The target is a bacterial riboflavin kinase, with this sequence: MQTVTGIITPHRGRGTRLGVPTINLPAPADIPDGVYAGYVQHQSNRYPAAVFVGAAITFGEQDRQIEAHIIDQTITLTGAVTIDLIKCIRPNQRFPNSEQLQQQMQSDIRVIKQCLQELSQNN

The starting binder is a nanobody (VHH), with this sequence: EVQLVESGGGQVETGGSLRLSCQASGSLFIFYAMAWFRQRPGKEREFVATIIPISDITTYGSSVKGRFTISRDNAKSTVYLQMNSLKPEDTAVYYCYAERRSDESWGQGTQVTVSS

Predicted starting complex, target first:
């Protein structure tokens, strides 16, 4: 139900750009932290996405970021994008170790895919 | 910042197989695109294979497609390169590569030598 718009500029990498379908934007203050099922809109296309909202790990500073991963695509987007946050599947959580965090995120991705599949089938 | 350590390199005969591993340290491995590059003697570093985050879609360089397989184990923060039907032309230093946002990391490389 909430949307975030931003501009993605190309990065000239020193290595190869791998067609990674990931978008990072600053998170507006009015969007709660959490893990969301969502979409990325670019030009006339709308892509299912896993959307993570929360603090980025930076040196001595925490900036809130939106990190959207387009599902089942190998495209790199540039220019104007819009991220639709459709459903928060859970709030952010603390984990005792990196393994448990990664296991939860793998589960999150499965839940997001099922959520978006069910929403598209009920339309 | 992710740190990468490759292993599994060595010497093998033509037609043989090797499996390379790359152990990542740091957090949020699941969000990194992982790749293998190689540098053959006297050549520029070239792309071998990649596996993107989340969807795990794989892409291969034309010279290795059908012979090499990239995979990842997110629970172990590890990416693998299974190399089959090895040829002398596959002799190279193989580098693990990770990318997320503007964060790029390279391993130190592991030598693979394929003898006639």

The site spans a target helix carrying Gln102, Met105 and Ile109, a strand surface carrying Phe52, Glu67 and His69, and loops around Leu18 and Asp72. The binder's CDR1 lies against the helix and strands, CDR2 reaches from His69 to the Asp72 loop, and CDR3 meets Glu67 and, with nearby framework residues, the Leu18 loop. Numbering is sequential along each chain and follows no antibody scheme.

All structures and binding effects here are computed and have yet to be confirmed by experiment. Each variant is built on the running best, initially the starting binder, and its mutations are kept only if it improves on that design.

S55V, in CDR2, is predicted to weaken binding. The binder's Ser55 hydrogen-bonds to the side chain and backbone of target Asp72, while the valine variant has no reliable pose. Valine lacks a hydroxyl, so it probably leaves this polar spot unsatisfied.

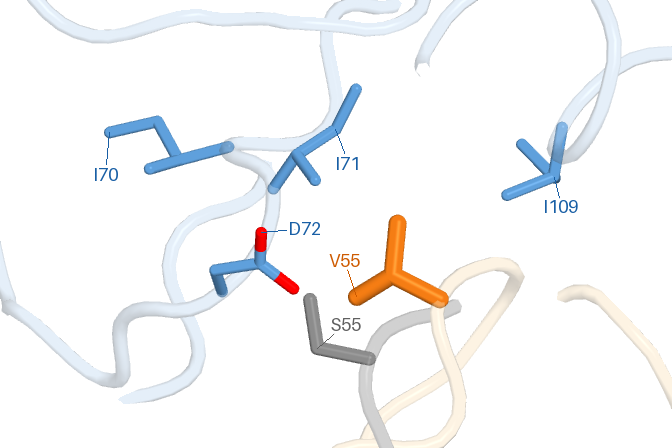
S55V beside target Ile71, Asp72 and Ile109, with the old side chain in gray, the new one in orange and target residues in blue. In every panel, a dashed line is a polar contact in that particular model; some don't hold up in repeat predictions, and the text doesn't count them.

F31S, in CDR1, is expected to reduce affinity sharply. The binder's Phe31 rests against target Phe52, His69 and Met105, and with serine the complex cannot be modelled with confidence. A small polar side chain likely leaves this mostly hydrophobic patch uncovered.

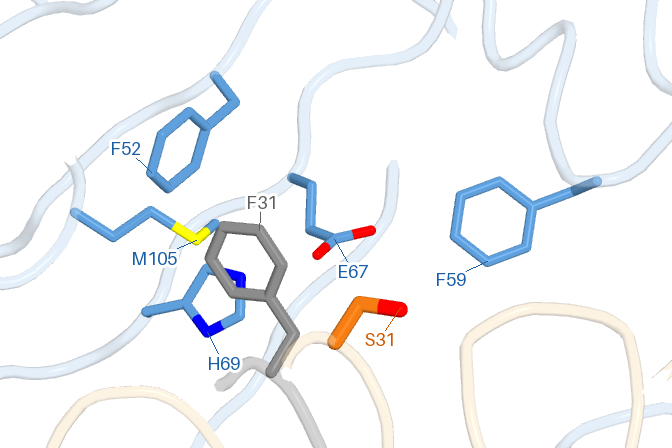
F31S with target Phe52, His69 and Met105.

For P53S, in CDR2, the predicted effect is strongly negative. The binder's Pro53 touches target Val20, and no dependable pose emerges without it. Serine offers less nonpolar surface and frees a backbone that proline restrains, either of which could matter.

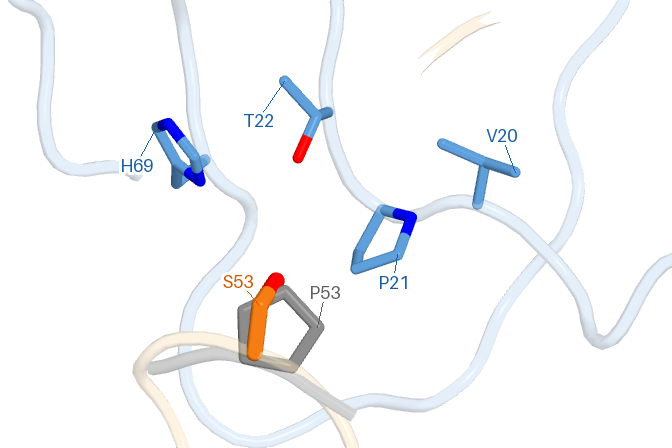
P53S near target Val20, Pro21 and His69.

The CDR2 variant I54Y is predicted to bind much more weakly. The binder's Ile54 fits against target His69 and Ile109, where strand meets helix. The variant's placement is uncertain, but a tyrosine ring is plausibly too large for that space.

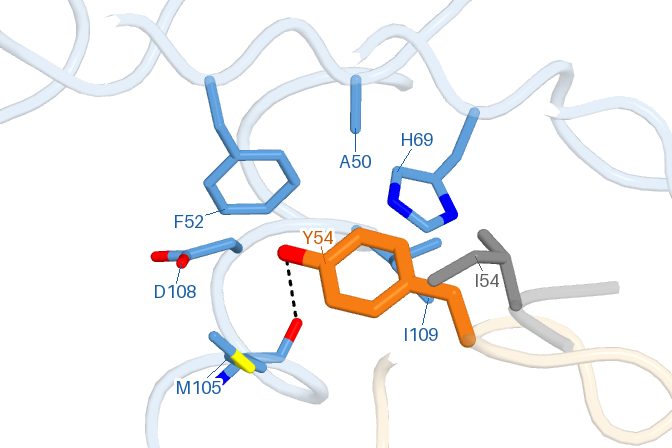
I54Y among target Phe52, His69, Met105 and Ile109.

F29T, in CDR1, is predicted to weaken binding greatly. The binder's Phe29 only grazes target Gln102, so its contacts do not explain why the variant lacks a trustworthy pose. The ring may instead support the shape of CDR1.

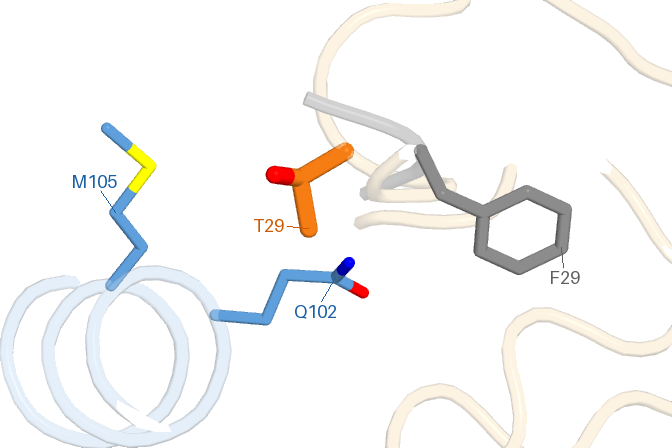
F29T laid onto the earlier design's pose, near target Gln102 and Met105.

I54V, in CDR2, is expected to enhance affinity. Valine keeps isoleucine's contacts with target His69 and Ile109. Elsewhere, the backbones of binder Phe29 and Ile30 gain hydrogen bonds to target Gln102, and binder Phe31 reaches target Glu67. Removing a methyl group may let the loops seat more closely, which would fit the result with bulky tyrosine. This variant becomes the running best.

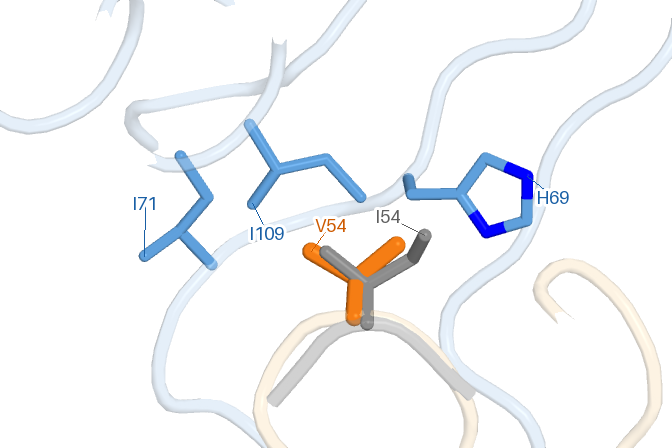
I54V with target His69, Ile71 and Ile109.

Combining V54T and S55E in CDR2 with R100H in CDR3 has a strongly negative predicted effect. In the running best, binder Val54 contacts target His69 and Ile109, Ser55 bonds to the backbone of target Asp72, and Arg100 forms a salt bridge with target Glu67. The variant has no reliable pose. It puts a hydroxyl at a nonpolar contact, sets an acid beside an acid and largely removes a positive charge, but these costs cannot be separated.

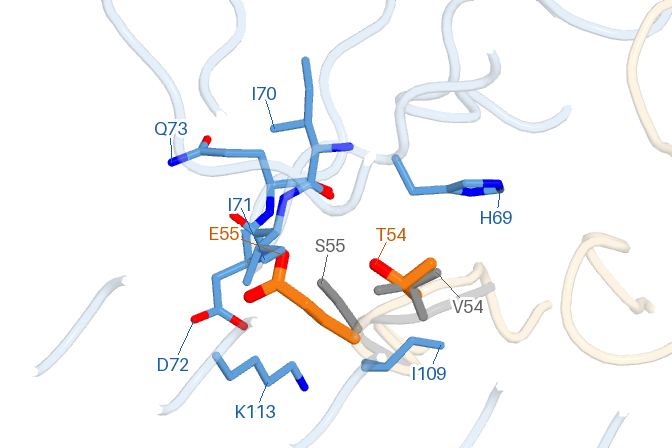
V54T and S55E laid onto the earlier design's pose, near target His69, Asp72 and Ile109.

With F29Y, in CDR1, the nanobody is predicted to bind more weakly. Tyrosine touches target Ser98, but the backbone hydrogen bonds from binder positions 29 and 30 to target Gln102 disappear, as does binder Ile30's contact with target Gln106. New contacts, including Ile30 with target Leu101, apparently do not compensate. Even an added hydroxyl seems enough to shift CDR1 along the helix.

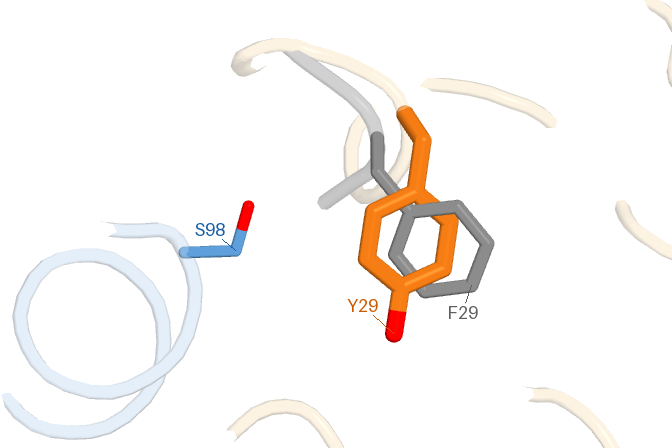
F29Y near target Ser98, with the old binder laid onto the new pose.

L28T and F31H in CDR1, together with E99S in CDR3, are expected to reduce affinity substantially. Before the change, binder Leu28 and Phe31 both lean on target Met105, and binder Glu99 lies against target Leu18. Afterwards, the model cannot settle on a pose. All the replaced side chains cover hydrophobic target residues, so smaller or more polar ones may cover them poorly, though no single mutation can be blamed.

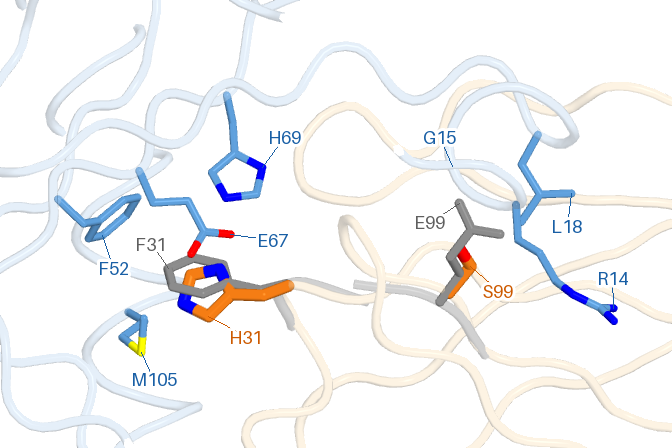
F31H and E99S laid onto the earlier design's pose, with target Leu18, Phe52, His69 and Met105.

The variant carrying F29P in CDR1 with E99P and R100Y in CDR3 is predicted to bind far more weakly. The original binder residues supply, respectively, a backbone hydrogen bond to target Gln102, contact with Leu18 and the salt bridge to Glu67. No convincing complex is obtained. Prolines remove backbone NH groups and may distort both loops, while tyrosine cannot replace arginine's charge. Their separate contributions are unknown.

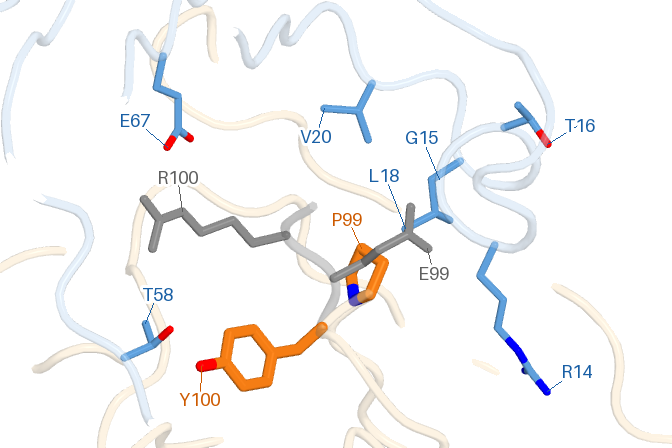
E99P and R100Y laid onto the earlier design's pose, near target Leu18, Val20 and Glu67.

E99R, in CDR3, is predicted to weaken binding. Where glutamate rests on target Leu18, arginine hydrogen-bonds to that residue's backbone and to target His11. However, salt bridges from binder Arg101 to target Glu61 and from binder Glu104 to target Arg14 are lost, along with binder Phe29's backbone bond to target Gln102. Reversing the charge beside the target's arginine-bearing loop may rearrange more than the new bonds repay.

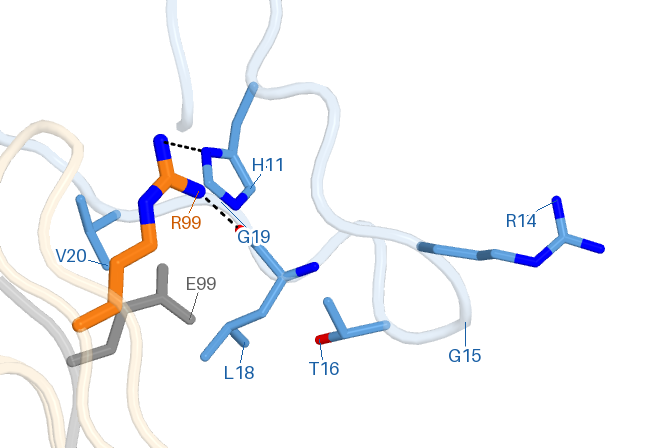
E99R with target His11, Arg14 and Leu18.

For G26Y and F31T in CDR1 plus I52Y in CDR2, the predicted effect is negative. Binder Tyr26, like the glycine, only skims target Ser98. Thr31 keeps target His69 but gives up Phe52, Glu67 and Met105, while binder Tyr52 trades target Pro21 for Val20 and Thr74. Binder Ser77 also loses its hydrogen bond to target Gln102, although the backbone of binder Ser27 gains one. The reduced coverage at position 31 echoes F31S, but its share of the loss is not isolated.

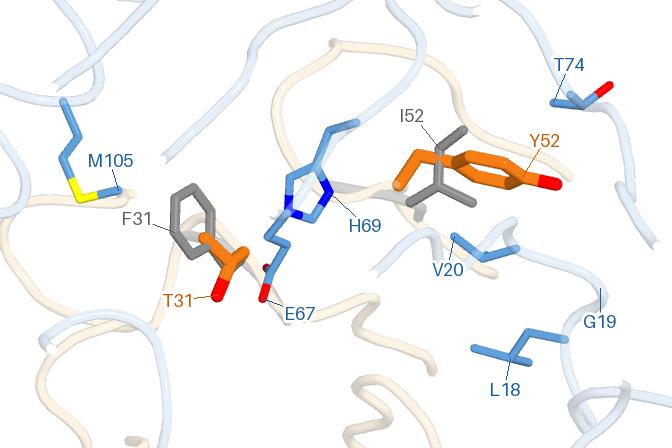
F31T and I52Y with target Val20, His69, Thr74 and Met105.

I52L, in CDR2, is expected to reduce affinity. Leucine keeps the contact with target Pro21 and adds Val20 and Thr74. Yet binder Ser55 loses its bond to the backbone of target Asp72, and binder Glu104 its salt bridge to target Arg14. The different branching may nudge CDR2 out of position, costing more than the extra packing provides.

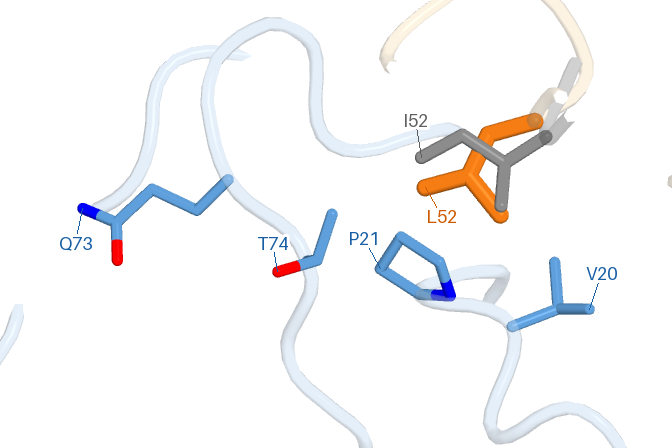
I52L with target Val20, Pro21 and Thr74.

F31L, in CDR1, is predicted to strengthen binding. Leucine still covers target Phe52, His69 and Met105 but no longer touches charged Glu67. Binder Arg101 gains contact with target Gln65, while binder Phe29 and Ser77 lose hydrogen bonds to target Gln102. The contacts alone do not explain the gain. Taken with the polar replacements, it suggests that the patch suits a sizeable hydrophobic group that need not be aromatic. F31L joins I54V in the running best.

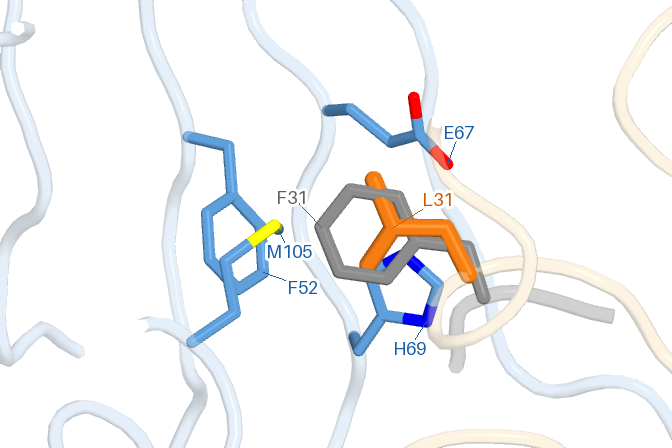
F31L with target Phe52, Glu67, His69 and Met105.

Together, L31H in CDR1, V54I in CDR2 and R101V in CDR3 are predicted to weaken binding severely. Histidine makes the residue facing target Phe52 and Met105 more polar, and isoleucine undoes the favorable trimming next to target Ile109. Valine cannot reproduce binder Arg101's hydrogen bond to target Asn24 or its salt bridge to Glu67. The pose is uncertain, and the result does not show that any one of these contacts is essential.

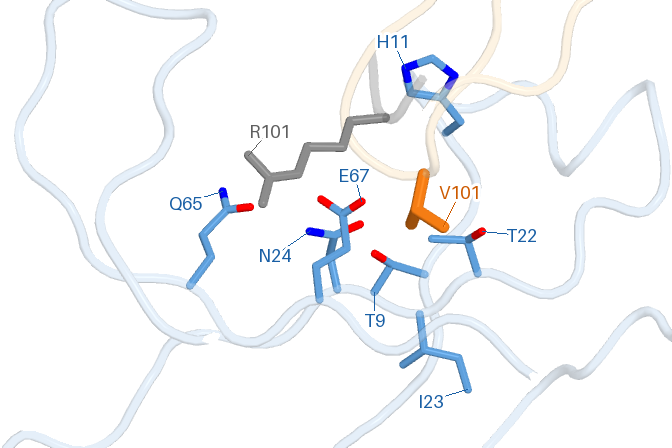
R101V near target Asn24, Gln65 and Glu67.

G26K, in CDR1, is predicted to leave binding about the same. Glycine only brushes target Ser98, and lysine does little more with Ser98 and Gln102, suggesting a position at the rim of the site. A new salt bridge from binder Glu104 to target Arg17 brings no clear advantage, and the running best keeps Gly26.

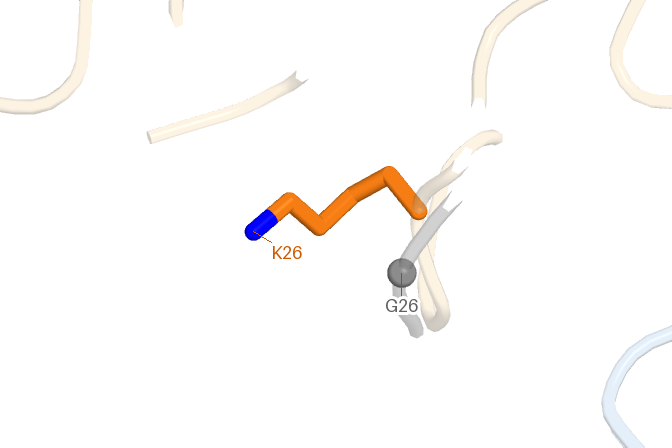
G26K, with no target residue close enough to be drawn.

The CDR3 mutations Y97H, R100M and S102A are together expected to reduce affinity greatly. Binder Tyr97 lies on target Leu18 and Arg100 pairs with target Glu67, whereas binder Ser102 has no persistent partner. The variant cannot be placed reliably. A smaller, more polar ring and the lost charge are plausible causes, though neither is tested alone.

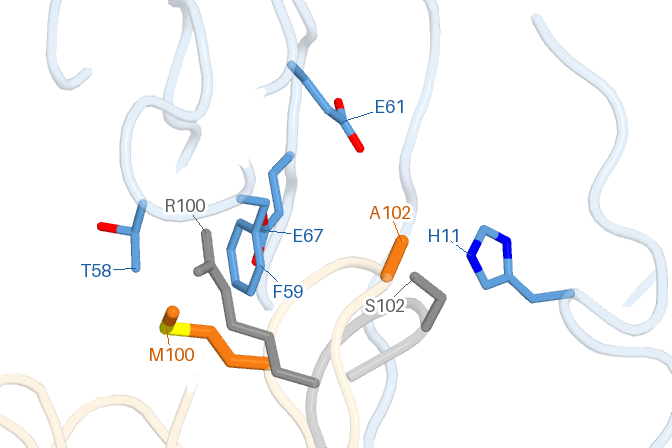
R100M and S102A with target His11, Glu61 and Glu67.

With S27A and L28F in CDR1 and R101G in CDR3, the nanobody is predicted to bind more tightly. Binder position 27 remains at the margin of target Gln102. Phe28 keeps leucine's contact with target Met105 and exchanges target Ile57 for Leu101. Gly101 gives up arginine's contacts with target Asn24, Gln65 and Glu67, but its backbone hydrogen-bonds to target His11. Better coverage of the helix and a more flexible CDR3 could each contribute, so credit belongs to the set, which is carried forward.

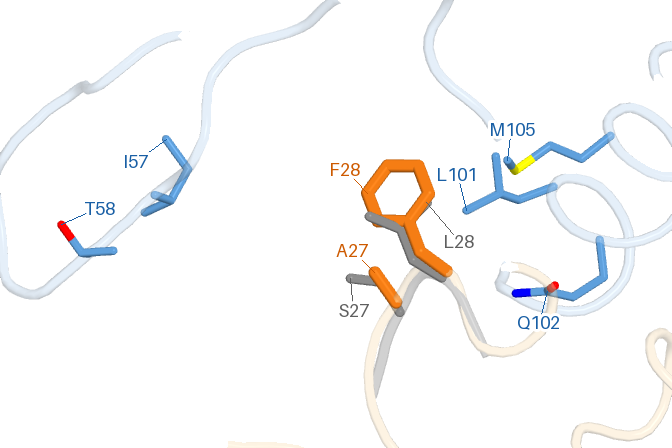
S27A and L28F with target Ile57, Leu101, Gln102 and Met105.

The best design overall carries S27A, L28F, F31L, I54V and R101G. It has a confidently modelled interface and is predicted to bind much more tightly than the starting nanobody. Its sequence is: EVQLVESGGGQVETGGSLRLSCQASGAFFILYAMAWFRQRPGKEREFVATIIPVSDITTYGSSVKGRFTISRDNAKSTVYLQMNSLKPEDTAVYYCYAERGSDESWGQGTQVTVSS

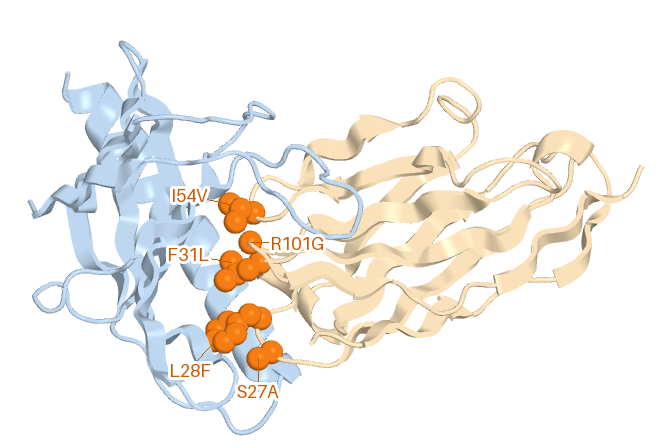
The whole final complex, with the target in pale blue, the binder in pale orange and side chains that differ from the start as orange spheres.

The predictions favor a binder that covers the target's Phe52, His69, Leu101, Met105 and Ile109 with hydrophobic side chains of well-matched size. The clearest preferences are leucine at binder position 31 and valine at 54. Phe28 and Ile30 complete this surface, although Phe28 is supported only in combination and Ile30 is never varied. Phe29, Ile52 and Pro53 are best retained, possibly because they hold the loops in shape.

Around that core, the predictions favor a small hydrogen-bonding side chain, Ser55, facing target Asp72, and Tyr97 and Glu99 against target Leu18. Binder Arg100 is worth keeping opposite target Glu67, though it is only ever replaced alongside other residues. Binder position 101 can do without arginine, at least with the accompanying CDR1 mutations, and position 26 tolerates lysine. The changes to avoid are small or polar residues at binder position 31, bulk at 54, a positive charge at 99, and added contacts that come at the expense of existing hydrogen bonds to target Asp72 or Gln102 and the salt bridge to Arg14.